# Fitting a beta sheet to the surface of an esterase

How can a small protein cover exposed hydrophobic side chains while accommodating the charges and backbone groups around them? That is the problem at this site on the lysophospholipase L1-like esterase of *Rudaeicoccus suwonensis*, where helices lie beside a strand.

Target sequence: MGDSHLARVRRSLAVINAEVRNLAVGGSTVVDLETQLRELDDAREGREGIVNLSIGTNDAAPWRGISVDTFANGLAGTLTTLGGEDVIYLAPPGVVEERLPADAPWTNAAIDDYRSAALDVCRIHGAQVIRADDIVKPFGPNAFSEDGVHLSGTGYRALLPVINTLSASENPVPQGR

Starting binder: GMMFLSEQDFKDKKGKFKLYIYLYYDKKEKREYVLIFKERNGKIKLYAYSSDDSGMTEHVYDN

Backbone model:
Amino acid sequence: MGDSHLARVRRSLAVINAEVRNLAVGGSTVVDLETQLRELDDAREGREGIVNLSIGTNDAAPWRGISVDTFANGLAGTLTTLGGEDVIYLAPPGVVEERLPADAPWTNAAIDDYRSAALDVCRIHGAQVIRADDIVKPFGPNAFSEDGVHLSGTGYRALLPVINTLSASENPVPQGR
Amino acid sequence: GMMFLSEQDFKDKKGKFKLYIYLYYDKKEKREYVLIFKERNGKIKLYAYSSDDSGMTEHVYDN
């Protein structure tokens, strides 16, 4: 569930062995989550599973006009609906500002503000957080693709094992073939 | 060599635990691994790993 980062994870789902519901749409913001929640609620009837949620990078885009408070309130509503303890939030990894095209003027300062707000919301609602930003930081710009927004293969290689580890059941078998 | 990537705190039904995430390069195999160690109650074990040739995460905890 979430933005283009999680959509790229969906393309790699063959390496994820846990039952994971991933409803991601490229370019998503907190405003788009209502539709994704409806689809997830339909799929979850009678069943429980961990929801991986990646959201906030697009909300922090200055041209989207979503304040940090609007983002935080929308995220809180989402976690209330899902049950925060059933959610693992993928914190925004950041961007490589010098690679951004002129029509995508994200800043890491803005993304940091939205990430911090999301972390507070997650703490309050009991959602666990994968600090993707910390995981990819040692690779610097090499964790990102040429567009400066999406993770590179290097970035995903570092992140996917952590997602897989946390999404696995308490009996983590079988491994993929 | 080993390079530390991150340390992160989680919980499950058994309680709180930490994951320590490393990048490891094995010179003999010329292969790169992401290694995940899990610490619970002061005990640290290699819990999972993923190599650069498969992309799959292998769990070691109960081998």

The binder has five strands and 63 residues, so any higher residue number belongs to the target. All structures and outcomes are computed rather than measured, with each effect drawn from a comparison of predicted interfaces. Each variant is made from the running best and replaces it only by ranking higher.

## 1. F17M+E32R+G55T

What does F17M+E32R+G55T do to the starting design?

The variant ranks lower. On the binder's third strand, E32 forms a salt bridge with target R157, which the positive R32 cannot replace. M17 only grazes L166, where F17 packed, and loop position 55 stays out of contact. The pose shifts, and either loss could contribute.

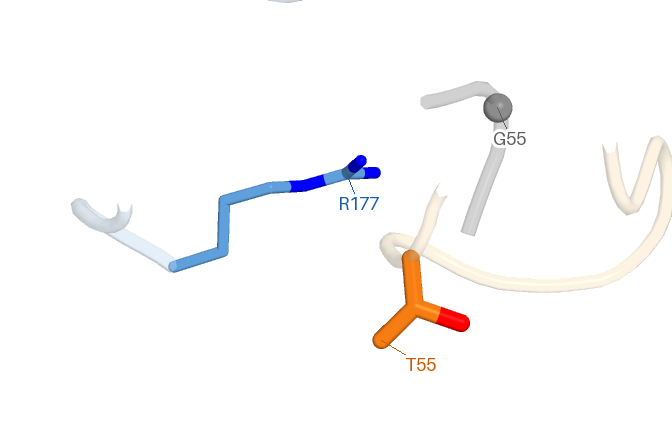
G55T near target R177, with the old binder overlaid on the new pose; close-ups show old side chains gray, new ones orange and target residues blue. Dashes in these pictures mark polar contacts in a single prediction; the text counts only contacts that most of the models share.

## 2. F4L+L5I+E58L

How does F4L+L5I+E58L fare?

It ranks below the start. Binder I5 adds I135 to the P138 and F139 contacts of L5, and L58 reaches P161 and N164, while position 4 loses its faint touch on P138. As the pose moves, binder V34 and S50 leave P161, perhaps offsetting the new packing.

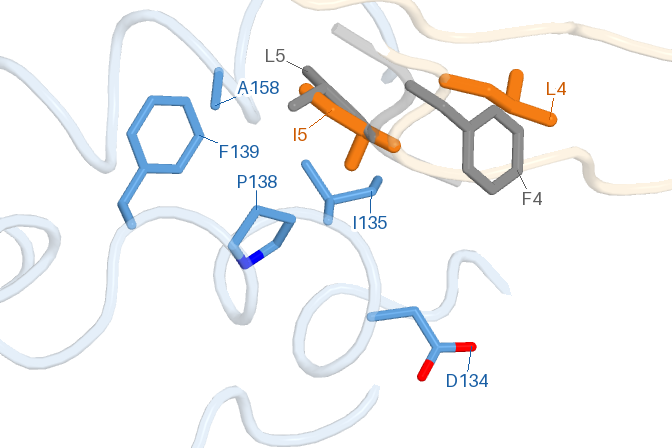
L5I and F4L with target I135, P138 and F139.

## 3. I36L+S51F+H59Y

Where does I36L+S51F+H59Y place?

It ranks higher and becomes the running best. Binder L36 keeps P161 and V162 and adds T165. On the fifth strand, where histidine made only glancing contact, Y59 meets T165 and P172 and hydrogen bonds to the N164 backbone. F51 has no stable partner. Fuller coverage of the target helix may explain the gain, though this variant cannot divide the credit.

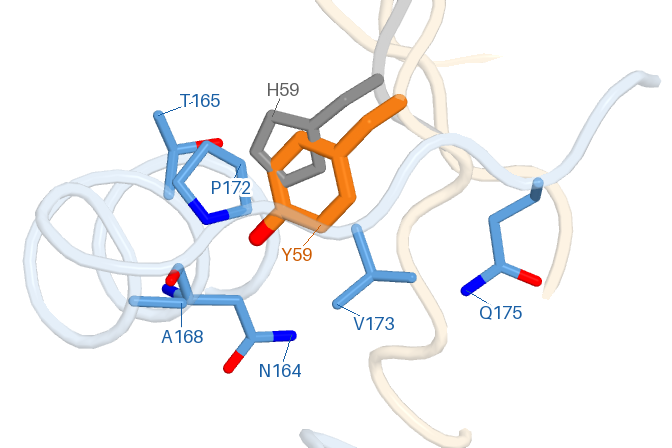
H59Y with target N164, T165 and P172.

## 4. F10N

What follows from F10N in the binder's first strand?

The design ranks far lower. F10 rests against target Q128, I130 and L166, whereas with asparagine the binder cannot be placed reliably. A small polar amide is probably a poor cover for this largely hydrophobic patch between strand and helix.

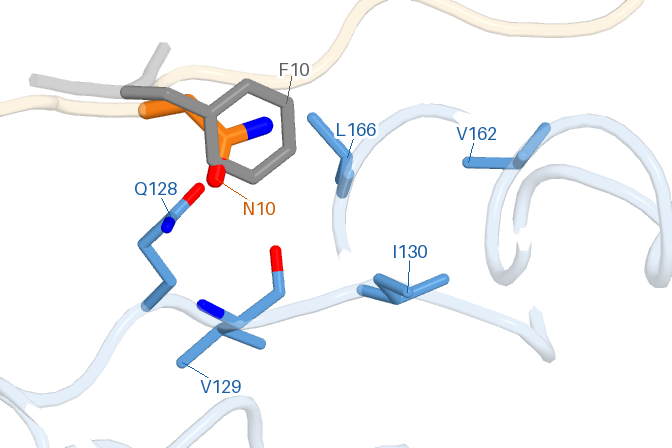
F10N with target Q128, I130 and L166.

## 5. L36V

How does the design respond to L36V?

It ranks lower. Binder L36 spans target P161, V162 and T165, but valine, one carbon smaller, retains only P161. The pose also shifts, taking binder M3 off F139 and I21 off I135. Valine appears too short to reach along the helix.

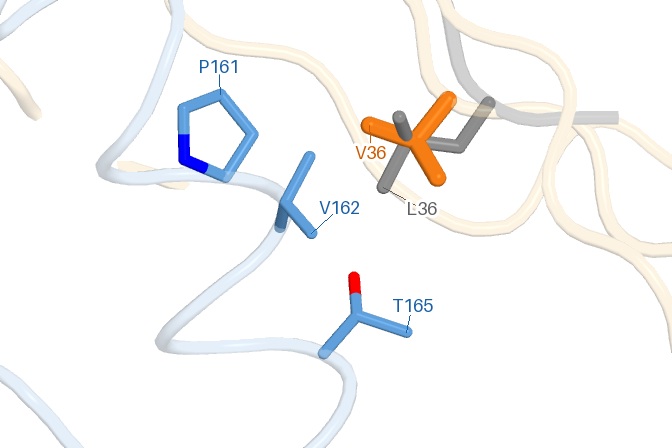
L36V with target P161, V162 and T165.

## 6. L36I

What about L36I, which restores the starting residue?

The reversal ranks lower, so leucine stays. Isoleucine holds target P161 and V162 but gives up T165. This isolates a contribution from L36 in variant 3. Since the two side chains are isomers, the difference probably lies in where they branch.

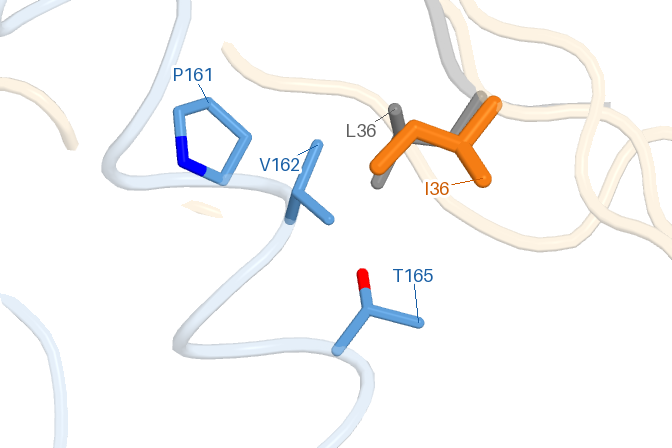
L36I beside target P161, V162 and T165.

## 7. L5E+A48K+Y59M

What is the effect of L5E+A48K+Y59M?

This combination ranks far lower. None of the new side chains keeps a steady hold on the target in the altered pose. Gone are the packing of binder L5 on P138 and F139, the light touch of A48 on T165, and the hydrogen bond and packing of Y59. Glutamate seems ill suited to a nonpolar patch, but its share of the loss is unknown.

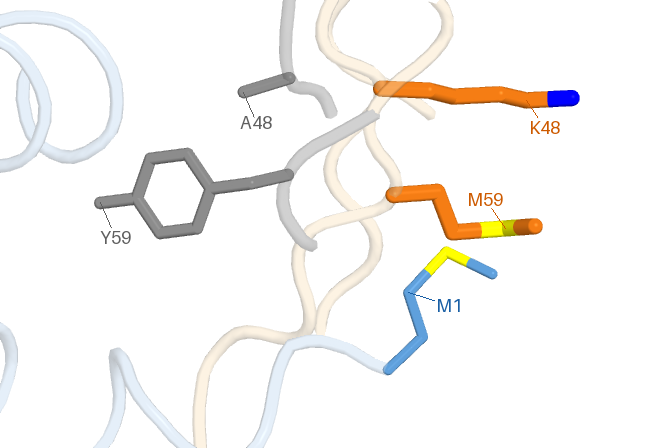
Y59M and A48K with target M1, the old binder overlaid on the new pose.

## 8. F17T

How does F17T, in the second strand, compare?

It ranks lower. Binder F17 only brushes target L166 in the running best, and threonine loses even that. Binder F10 also comes away from I130, suggesting that the ring at 17 helps position its neighbor.

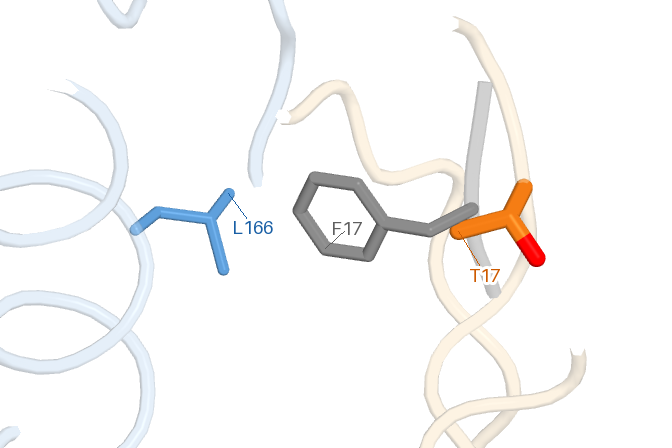
F17T with target L166.

## 9. D53E

What comes of the loop mutation D53E?

The ranking is about the same, and the running best is kept. Binder D53 lies against target R157, while the longer glutamate hardly reaches it. The negative charge is preserved, and the exact contact seems to matter little.

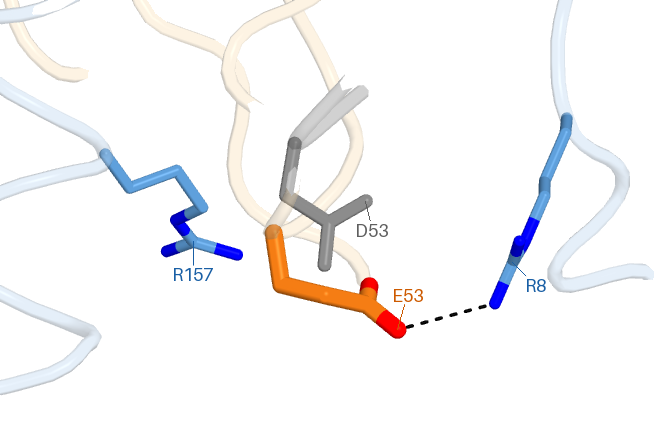
D53E with target R8 and R157.

## 10. I21W

Where does I21W leave the design?

It ranks far lower. On the binder's second strand, tryptophan keeps isoleucine's contacts with I135 and V162 and adds a hydrogen bond to the A158 backbone. However, the pose shifts, and binder M3 loses F139, Q8 loses I135 and F10 loses I130. The bulky indole seems to gain its bond at the expense of the first strand.

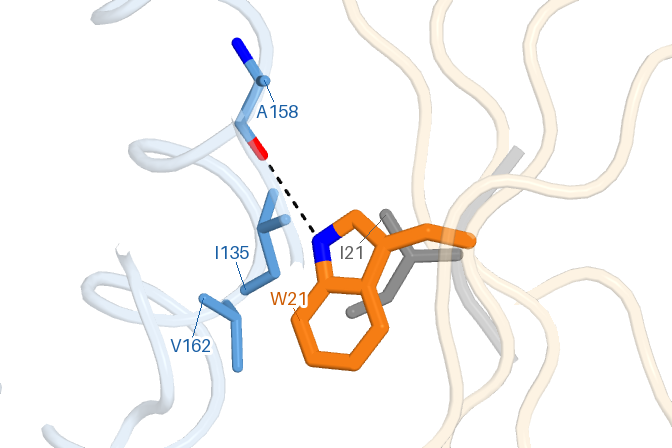
I21W with target I135, A158 and V162.

## 11. A48V

What happens with A48V, in the fourth strand?

The variant ranks far higher and is carried forward. Alanine skims target T165, and valine has no lasting target contact, so direct packing does not explain the gain. In the shifted pose, binder Y49 meets P161 and hydrogen bonds to N164, and F17 settles on L166, while Y47 and S50 lose their contacts. Valine favors strand conformations and may alter how the sheet presents its other side chains.

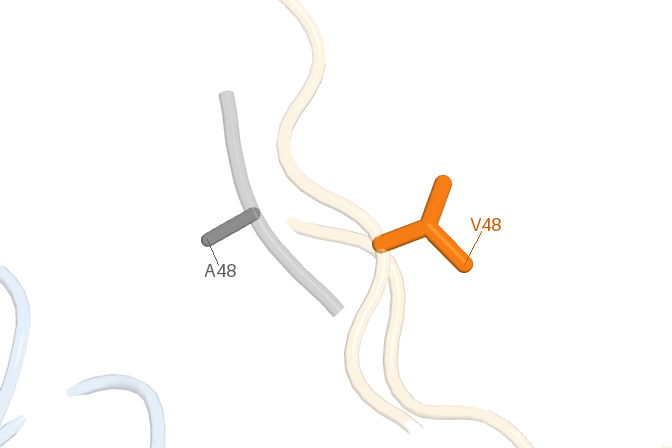
A48V, with the old binder overlaid on the new pose and no target residue near enough to draw.

## 12. F10D

How does F10D compare with the new running best?

It ranks far lower. Aspartate retains target Q128 but loses I130 and L166, and the backbone hydrogen bond from binder K11 to Q128 disappears. A new salt bridge between binder K13 and target D86 does not compensate. As with asparagine, a short polar group seems mismatched to this patch.

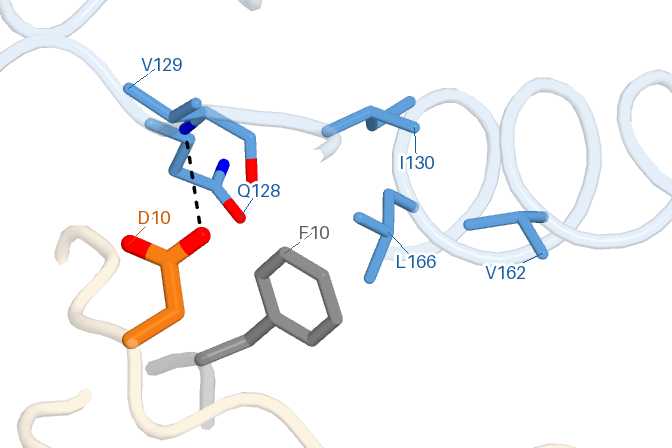
F10D with target Q128, I130 and L166.

## 13. Q8W+K13M+N63Q

What does Q8W+K13M+N63Q produce?

The result ranks far lower, with no dependable placement on the target. Beforehand, binder Q8 hydrogen bonds to the R131 backbone and lies against R131 and I135, while loop residues K13 and N63 make little or no contact. That makes Q8W the likeliest cause, although it is not tested alone.

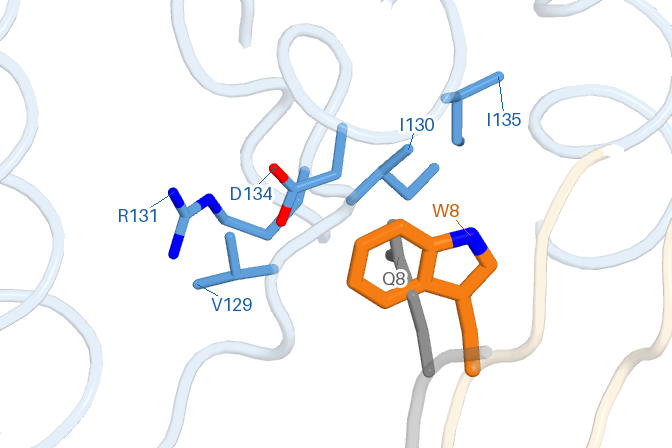
Q8W with target R131, D134 and I135.

## 14. M56L

How does M56L, in the fifth strand, turn out?

Leucine ranks lower. Binder M56 lies across target L160, P161 and N164, whereas leucine only grazes target R11, L13 and P161. Although binder F51 picks up L160, methionine's flexible, unbranched chain appears to follow this surface better.

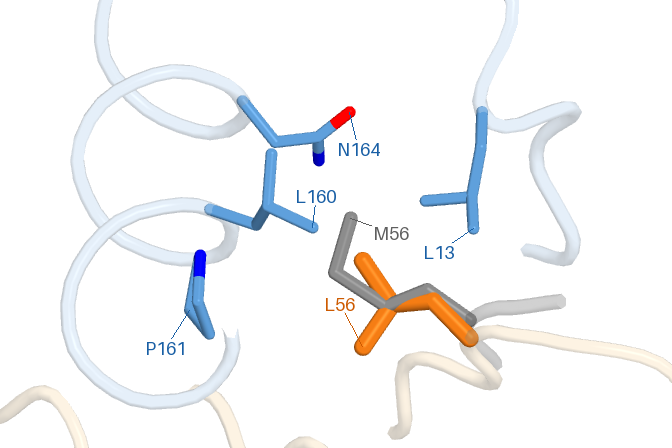
M56L with target L13, L160, P161 and N164.

## 15. Q8R

What does Q8R do on its own?

It ranks far lower. The binder's hydrogen bond moves from the backbone of target R131 to that of V129, and the new positive charge sits close to R131. The pose shifts, separating binder S6 from D134 and F10 from I130. Charge repulsion and extra length are both plausible causes.

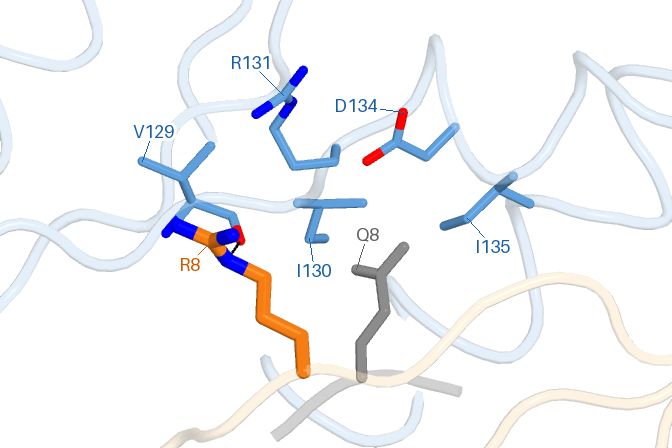
Q8R with target V129, I130 and R131.

## 16. F10M+K11R+E58R

Where does F10M+K11R+E58R stand?

It ranks lower than the running best. Binder M10 keeps Q128 and L166 but misses I130. Binder R11 retains the backbone bond to Q128 and adds a hydrogen bond to the G126 backbone, while R58 bonds to N164 in a shifted pose. The mutations are not separated, but losing I130 echoes F10D.

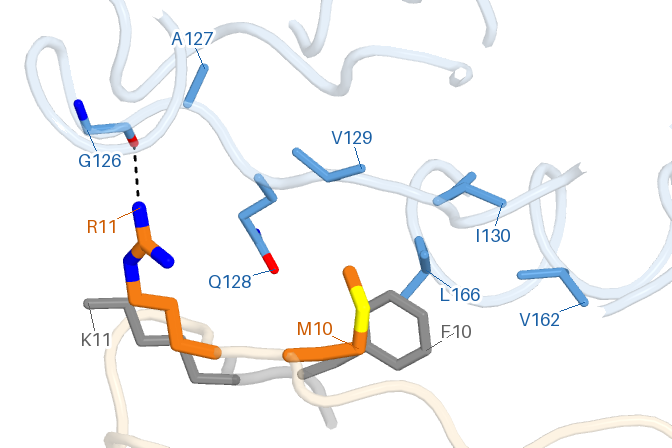
F10M and K11R with target G126, Q128, I130 and L166.

## 17. L36W

What is the outcome of L36W?

Tryptophan ranks far lower. Where leucine fits against target P161, V162 and T165, the larger residue yields no trustworthy pose. Taken with valine and isoleucine, this suggests a space that needs leucine's reach but has little room to spare.

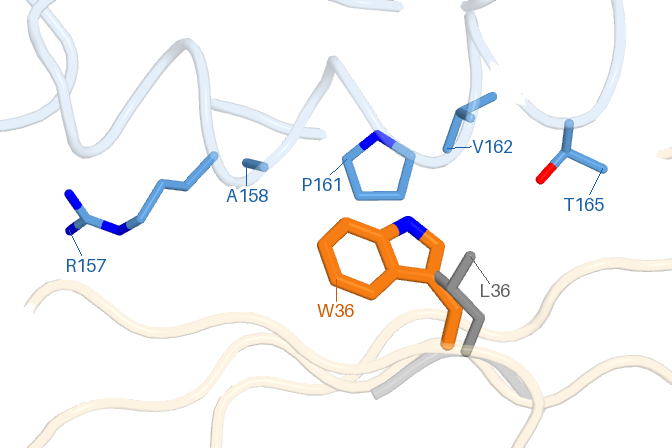
L36W with target P161, V162 and T165.

## 18. I21F

How does I21F fare?

It ranks lower. Phenylalanine contacts target I135 and V162 as isoleucine does, but binder L19 leaves V162 and Y49 loses its hydrogen bond to N164. The penalty is milder than with tryptophan, consistent with growing bulk increasingly disturbing the sheet's fit.

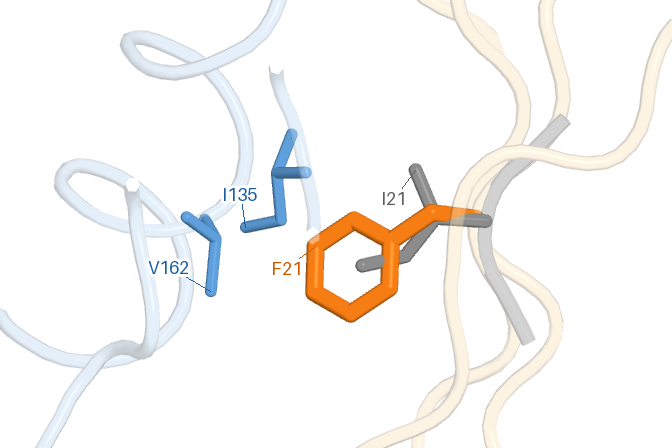
I21F with target I135 and V162.

## Which design ranks highest?

The overall best is variant 11, carrying I36L+A48V+S51F+H59Y. It ranks far higher than the start, and its interface is predicted with confidence.

Final sequence: GMMFLSEQDFKDKKGKFKLYIYLYYDKKEKREYVLLFKERNGKIKLYVYSFDDSGMTEYVYDN

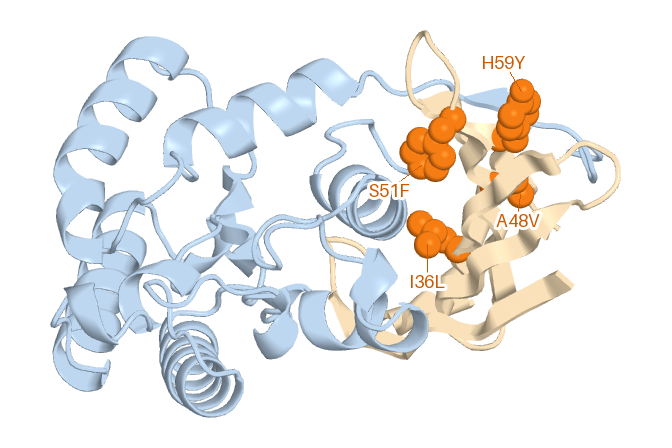
The final complex, with the target pale blue, the binder pale orange and side chains that differ from the start as orange spheres.

## What does this target want from a binder?

The predictions favor a hydrophobic sheet face with closely matched side chain sizes. On the binder, that means an aromatic F10 over target I130 and L166, a compact I21 against I135 and V162, L36 reaching from P161 to T165, and a flexible M56 across L160, P161 and N164. Binder M3 and L5 cover P138 and F139, and F17 helps cover L166. Valine is favored at binder position 48, apparently through an indirect effect.

Among polar contacts, the preferred design keeps a neutral Q8 bonded to the target's R131 backbone, the K11 backbone bonded to Q128, an acidic E32 paired with R157, and Y49 bonded to N164 and T165.

The predictions disfavor short polar residues at binder position 10, arginine at 8, threonine at 17, leucine at 56, aromatic bulk at 21, and either beta branching or tryptophan at 36. An added hydrogen bond or salt bridge is no assurance of stronger predicted binding when existing packing is lost along the way.